Researcher: The target is a YigZ family protein from a Clostridiales bacterium, possibly a single domain: MEFAKTNEIVEKKSKFLGFLLECEDEETIKKALECLKKEHKKANHICWAGRMKSPFFEKAVDDGEPSGTAGRPILGVMQKKDKQNACIFVVRYFGGIKLGAGGLVRAYAKVAADLLQ

The starting design is an 83-residue minibinder: MSKEIREIIELIFDEFDDALDNLEKDEEAMKLFENLIKIFKNIIKDYPGDDEEDKEFIDVVEVILDAYKEMLREKIKEYRKRR

How does it sit?

Modeller: All structures and binding effects here are computed, not measured. On binder helix 1, E10, D14 and D17 form salt bridges with target R106, and F13 leans against it. On helix 3, E56 and E62 pair with target K81 and K80. Between these charged patches, binder V63, I64, A67, Y68 and M71 cover a target surface rich in small residues, including G76, A101, G102 and V105.

Researcher: What does E56D do to the salt bridge with target K81?

Modeller: The mutation is predicted to be beneficial and is kept. D56 makes the same bridge, so the contacts don't explain the gain, though a shorter side chain may cost less to immobilize.

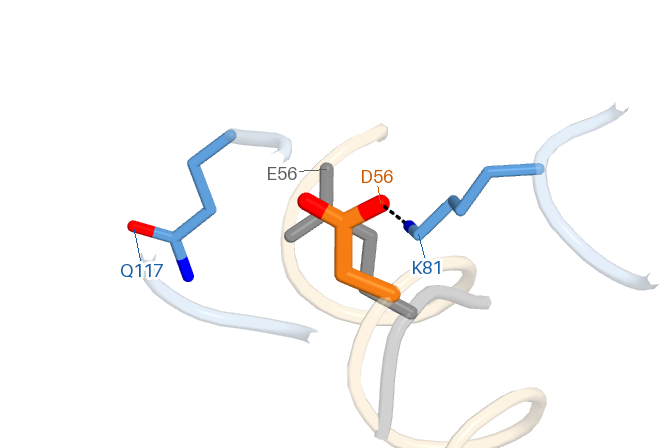
E56D near target K81 and Q117, with the old side chain gray, the new one orange and target residues blue. Here and below, any dashes link polar atoms that lie close in one sampled model; the description keeps to bonds found in a majority of the models.

Researcher: What about E10D with D17T? Both old residues bridge to target R106, and D17 also touches G102.

Modeller: That is predicted to be strongly damaging. D10 keeps its bridge, while T17 retains only the G102 contact. Losing a partner for the arginine may matter, but the two effects can't be separated.

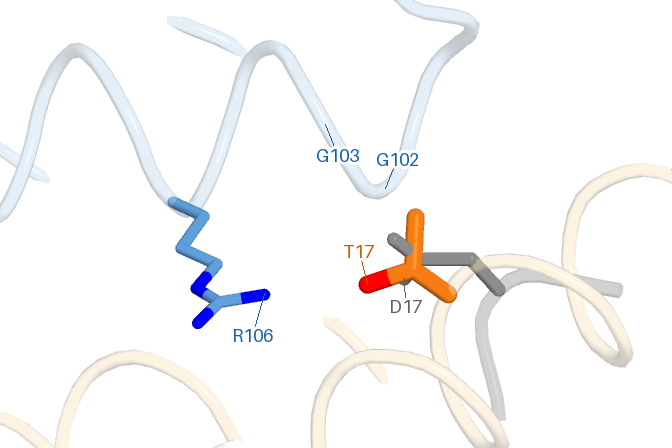
D17T beside target G102, G103 and R106.

Researcher: Binder F13 rests against target R106, and V63 against P73, G76, V77 and K80. How do F13L and V63S fare?

Modeller: They are computed to be highly unfavorable. L13 still meets R106, but S63 trades its packing for a hydrogen bond to the target G76 backbone. Binder K41 also ends up near target K80, a like charge. Lost nonpolar contact is a plausible cause.

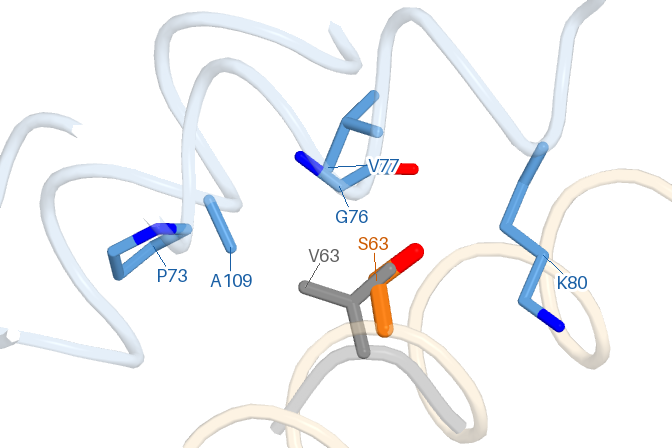
V63S with target P73, G76, V77, K80 and A109.

Researcher: And D17M with D26N? D17 meets target G102 and R106, while D26 sits in a loop without lasting target contact.

Modeller: This design is predicted to be very deleterious. M17 lies against target G102, G103 and R106 without the salt bridge, and N26 stays off the interface. Either the lost bridge or a disturbed loop could be responsible.

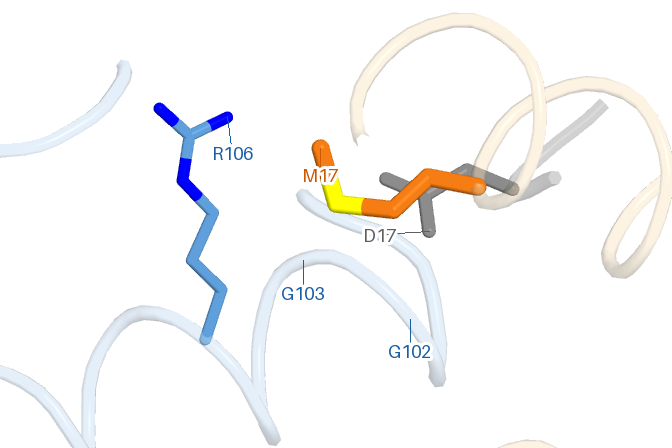
D17M alongside target G102, G103 and R106.

Researcher: Suppose D14E and D17Q replace both aspartates that bridge to target R106.

Modeller: The result is computed to be unfavorable. E14 only grazes R106, while Q17 hydrogen-bonds to it and touches target G102 and G103. One hydrogen bond probably doesn't make up for two salt bridges.

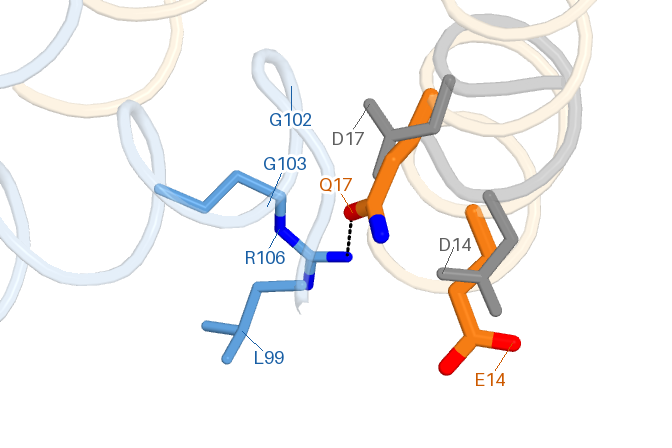
D17Q and D14E near target L99, G102, G103 and R106.

Researcher: Binder A67 touches only target V105. What happens with A67Q?

Modeller: It is predicted to be advantageous and joins E56D in the best design so far. Q67 keeps V105, reaches target P73 and hydrogen-bonds to the backbone of target G68. Binder Y68 also gains a bond to the target G102 backbone. Glutamine seems long enough to fill spare room and find a polar partner.

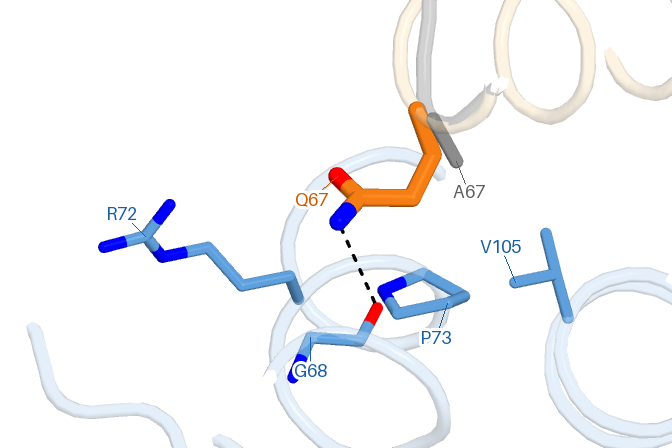
A67Q among target G68, R72, P73 and V105.

Researcher: How about E62D with Y68D? E62 pairs with target K80, and Y68 covers target G102 and V105 while making that backbone bond.

Modeller: The pair is predicted to be severely damaging, and the binder can no longer be placed reliably. New contacts are therefore unknown. Swapping a ring for a charge over a nonpolar patch is a likely problem, though shortening E62 may contribute.

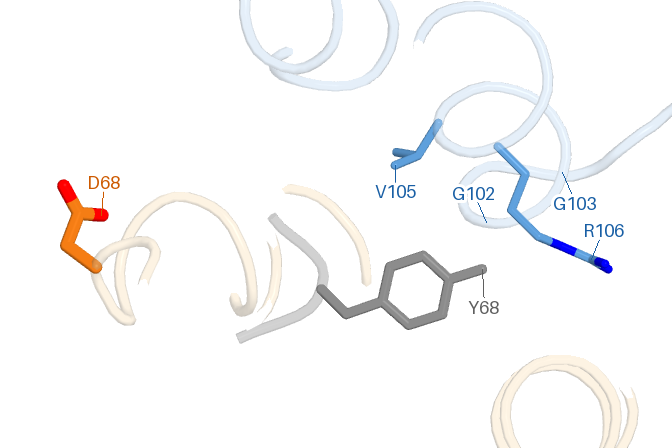
Y68D laid onto the earlier design's pose, with target G102, G103, V105 and R106.

Researcher: Binder L11 has no persistent contact with the target. Does L11N matter?

Modeller: It is predicted to be neutral and isn't carried forward. N11 stays off the interface too, which fits the lack of effect.

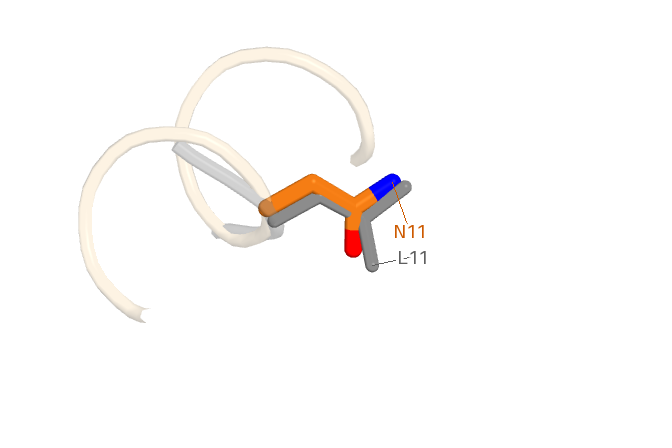
L11N, with no target residue close enough to show.

Researcher: What of E10M with D56E? E10 bridges to target R106, and D56 to target K81.

Modeller: Together they are predicted to be deleterious. M10 only brushes R106, and E56 keeps its bridge. Since D56E undoes an earlier gain, the loss can't simply be blamed on methionine.

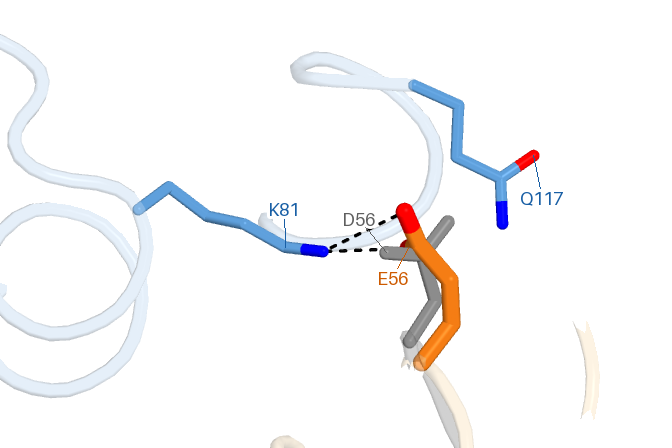
D56E near target K81 and Q117.

Researcher: Binder E62 both lies along target K80 and pairs with its charge. What about E62I?

Modeller: That is predicted to be tolerated, with no clear gain, so E62 stays. I62 rests against the lysine without a salt bridge. Contact with the lysine's hydrocarbon stem is apparently enough here.

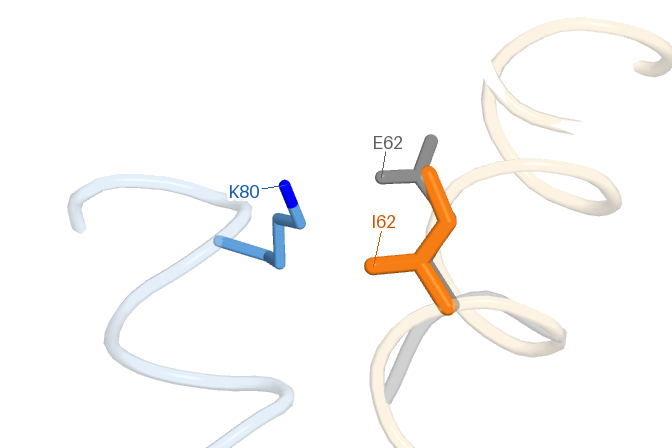
E62I beside target K80.

Researcher: How do D14Y and D17S do, given the two aspartates' bridges to target R106?

Modeller: They are computed to be unfavorable. Y14 leans on R106, S17 touches only target G102, and binder E10 loses its bridge too. The arginine is left without an acidic partner, which probably accounts for the decline.

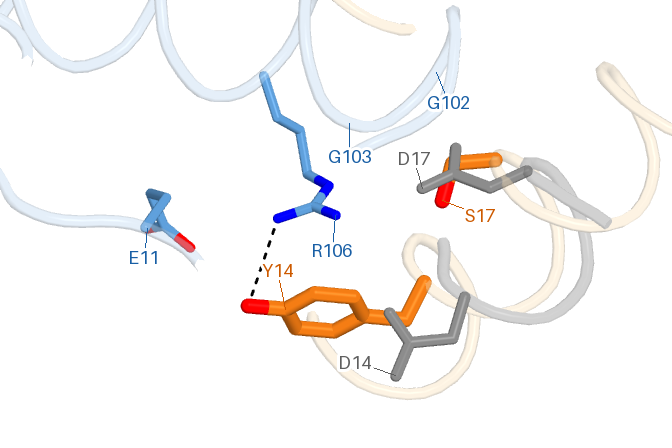
D17S and D14Y with target E11, G102, G103 and R106.

Researcher: Binder D21 skims target G100 and A101, and Q67 bonds to target G68 while touching P73 and V105. What about D21Y with Q67Y?

Modeller: The design is predicted to be strongly deleterious. Y21 makes no lasting contact. Y67 touches target G68, T69, A101 and V105 but lacks the backbone bond, and binder E10 and D17 lose their bridges to target R106. The bulky rings may push helix 1 out of position.

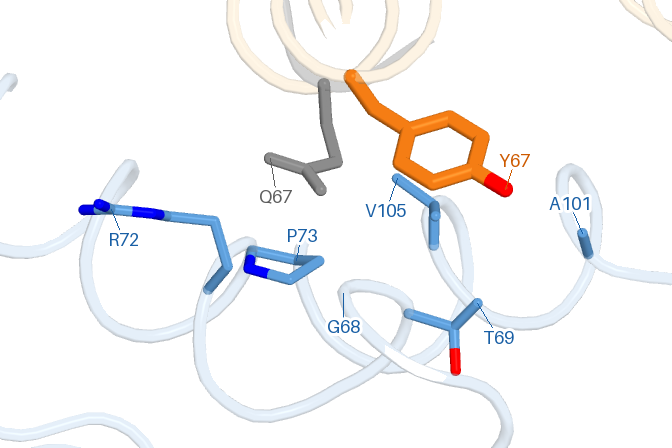
Q67Y amid target G68, T69, R72, P73, A101 and V105.

Researcher: Consider V60L with Y68F. V60 hardly reaches target A109 and A113, while Y68 covers target G102 and V105 and bonds to the G102 backbone.

Modeller: This combination is computed to be favorable, and both mutations are kept. L60 settles against target A109 and K110. F68 gives up the hydrogen bond but contacts target G102, V105 and R106, while binder I64 loses V105. Better nonpolar coverage may explain the gain, though neither mutation alone can be credited.

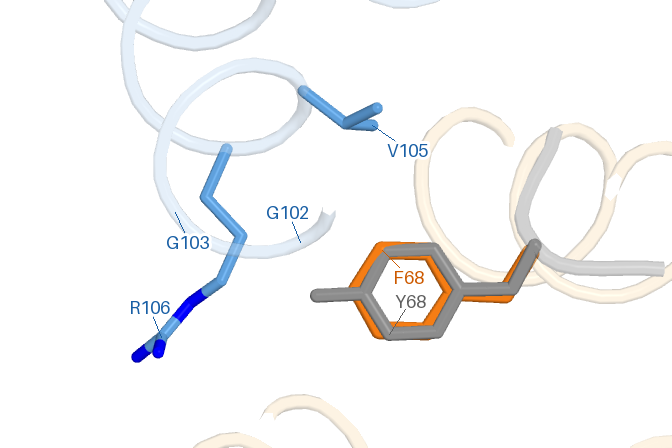
Y68F with target G102, G103, V105 and R106.

Researcher: Binder K45, on helix 2, makes no sustained target contact. What does K45D do?

Modeller: It is predicted to be highly damaging. D45 makes none either, so the contacts offer no explanation. Aspartate is a poor helix former, and reversing a charge in an already acidic binder might unsettle the fold.

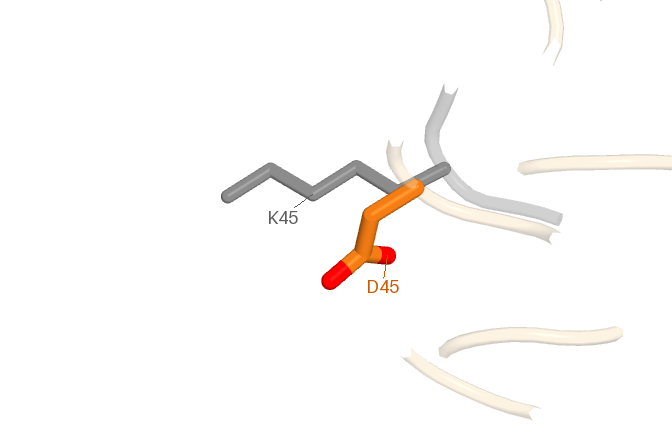
K45D, with no target residue near enough to draw.

Researcher: And D17I with L20M? D17 touches target G102 and bridges to R106, while L20 just reaches G102.

Modeller: These are predicted to be beneficial and are carried forward. I17 lies against target G102 and R106, and M20 against A101 and G102. Binder D21 now hydrogen-bonds to the backbone of target A101, G102 and G103. Binder E10, F13 and F68 lose their R106 contacts, but D14 keeps its bridge. So the charge at 17 is dispensable in this setting, perhaps because helix 1 fits the glycine-rich stretch more closely.

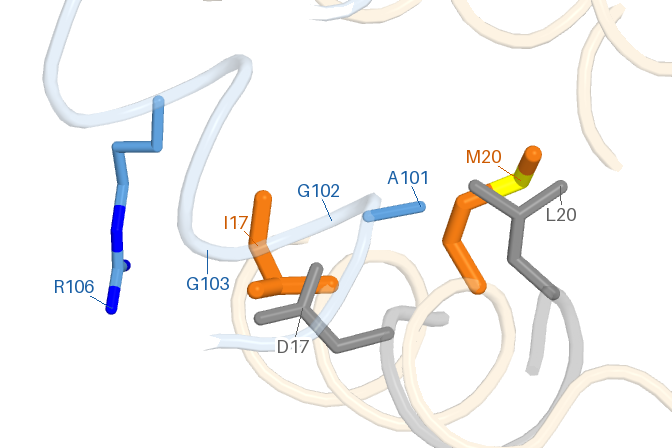
D17I and L20M with target A101, G102, G103 and R106.

Researcher: What about D21E with M71L? D21 makes those backbone bonds, and M71 touches target V105.

Modeller: The pair is computed to be unfavorable. E21 keeps only the bond to target A101, and L71 touches A101 and V105. Binder E10 gains bridges to target R106 and K110, but I17 loses R106, I64 loses V105, and Q67 loses its bond to target G68. Glutamate may be too long for the site aspartate fits, though M71L could share the blame.

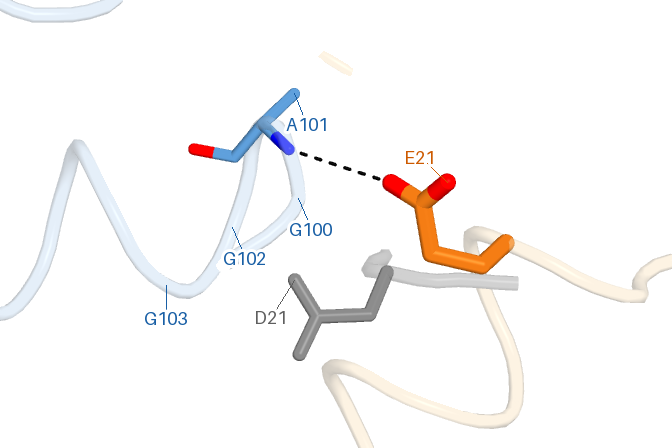
D21E near target G100, A101, G102 and G103.

Researcher: Which design is best overall?

Modeller: The one with D17I, L20M, E56D, V60L, A67Q and Y68F. It is predicted to bind far better than the start, with a confidently modelled interface.

Its sequence is: MSKEIREIIELIFDEFIDAMDNLEKDEEAMKLFENLIKIFKNIIKDYPGDDEEDKDFIDLVEVILDQFKEMLREKIKEYRKRR

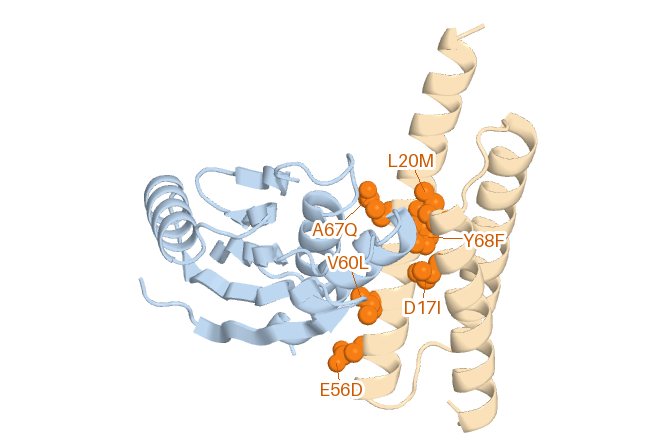
The final complex, with the target pale blue, the binder pale orange and side chains that differ from the start as orange spheres.

Researcher: So what does this target want from a binder?

Modeller: The predictions favor nonpolar side chains at binder positions 60, 63, 64, 68 and 71, covering the target around G76, V77, V105 and A109, and I17 together with M20 near target G102. They favor polar groups that reach exposed backbone, namely Q67 at target G68 and D21 at target A101 to G103. Acids flank these contacts, with D14 at target R106 and D56, preferred over glutamate, at target K81. Position 62 accepts glutamate or isoleucine.

They disfavor designs that leave target R106 without an acid, put small polar residues at binder 63 or 68, or place tyrosines at 21 and 67, although that evidence comes from paired mutations. They also disfavor aspartate at binder 45, even though it makes no lasting contact with the target.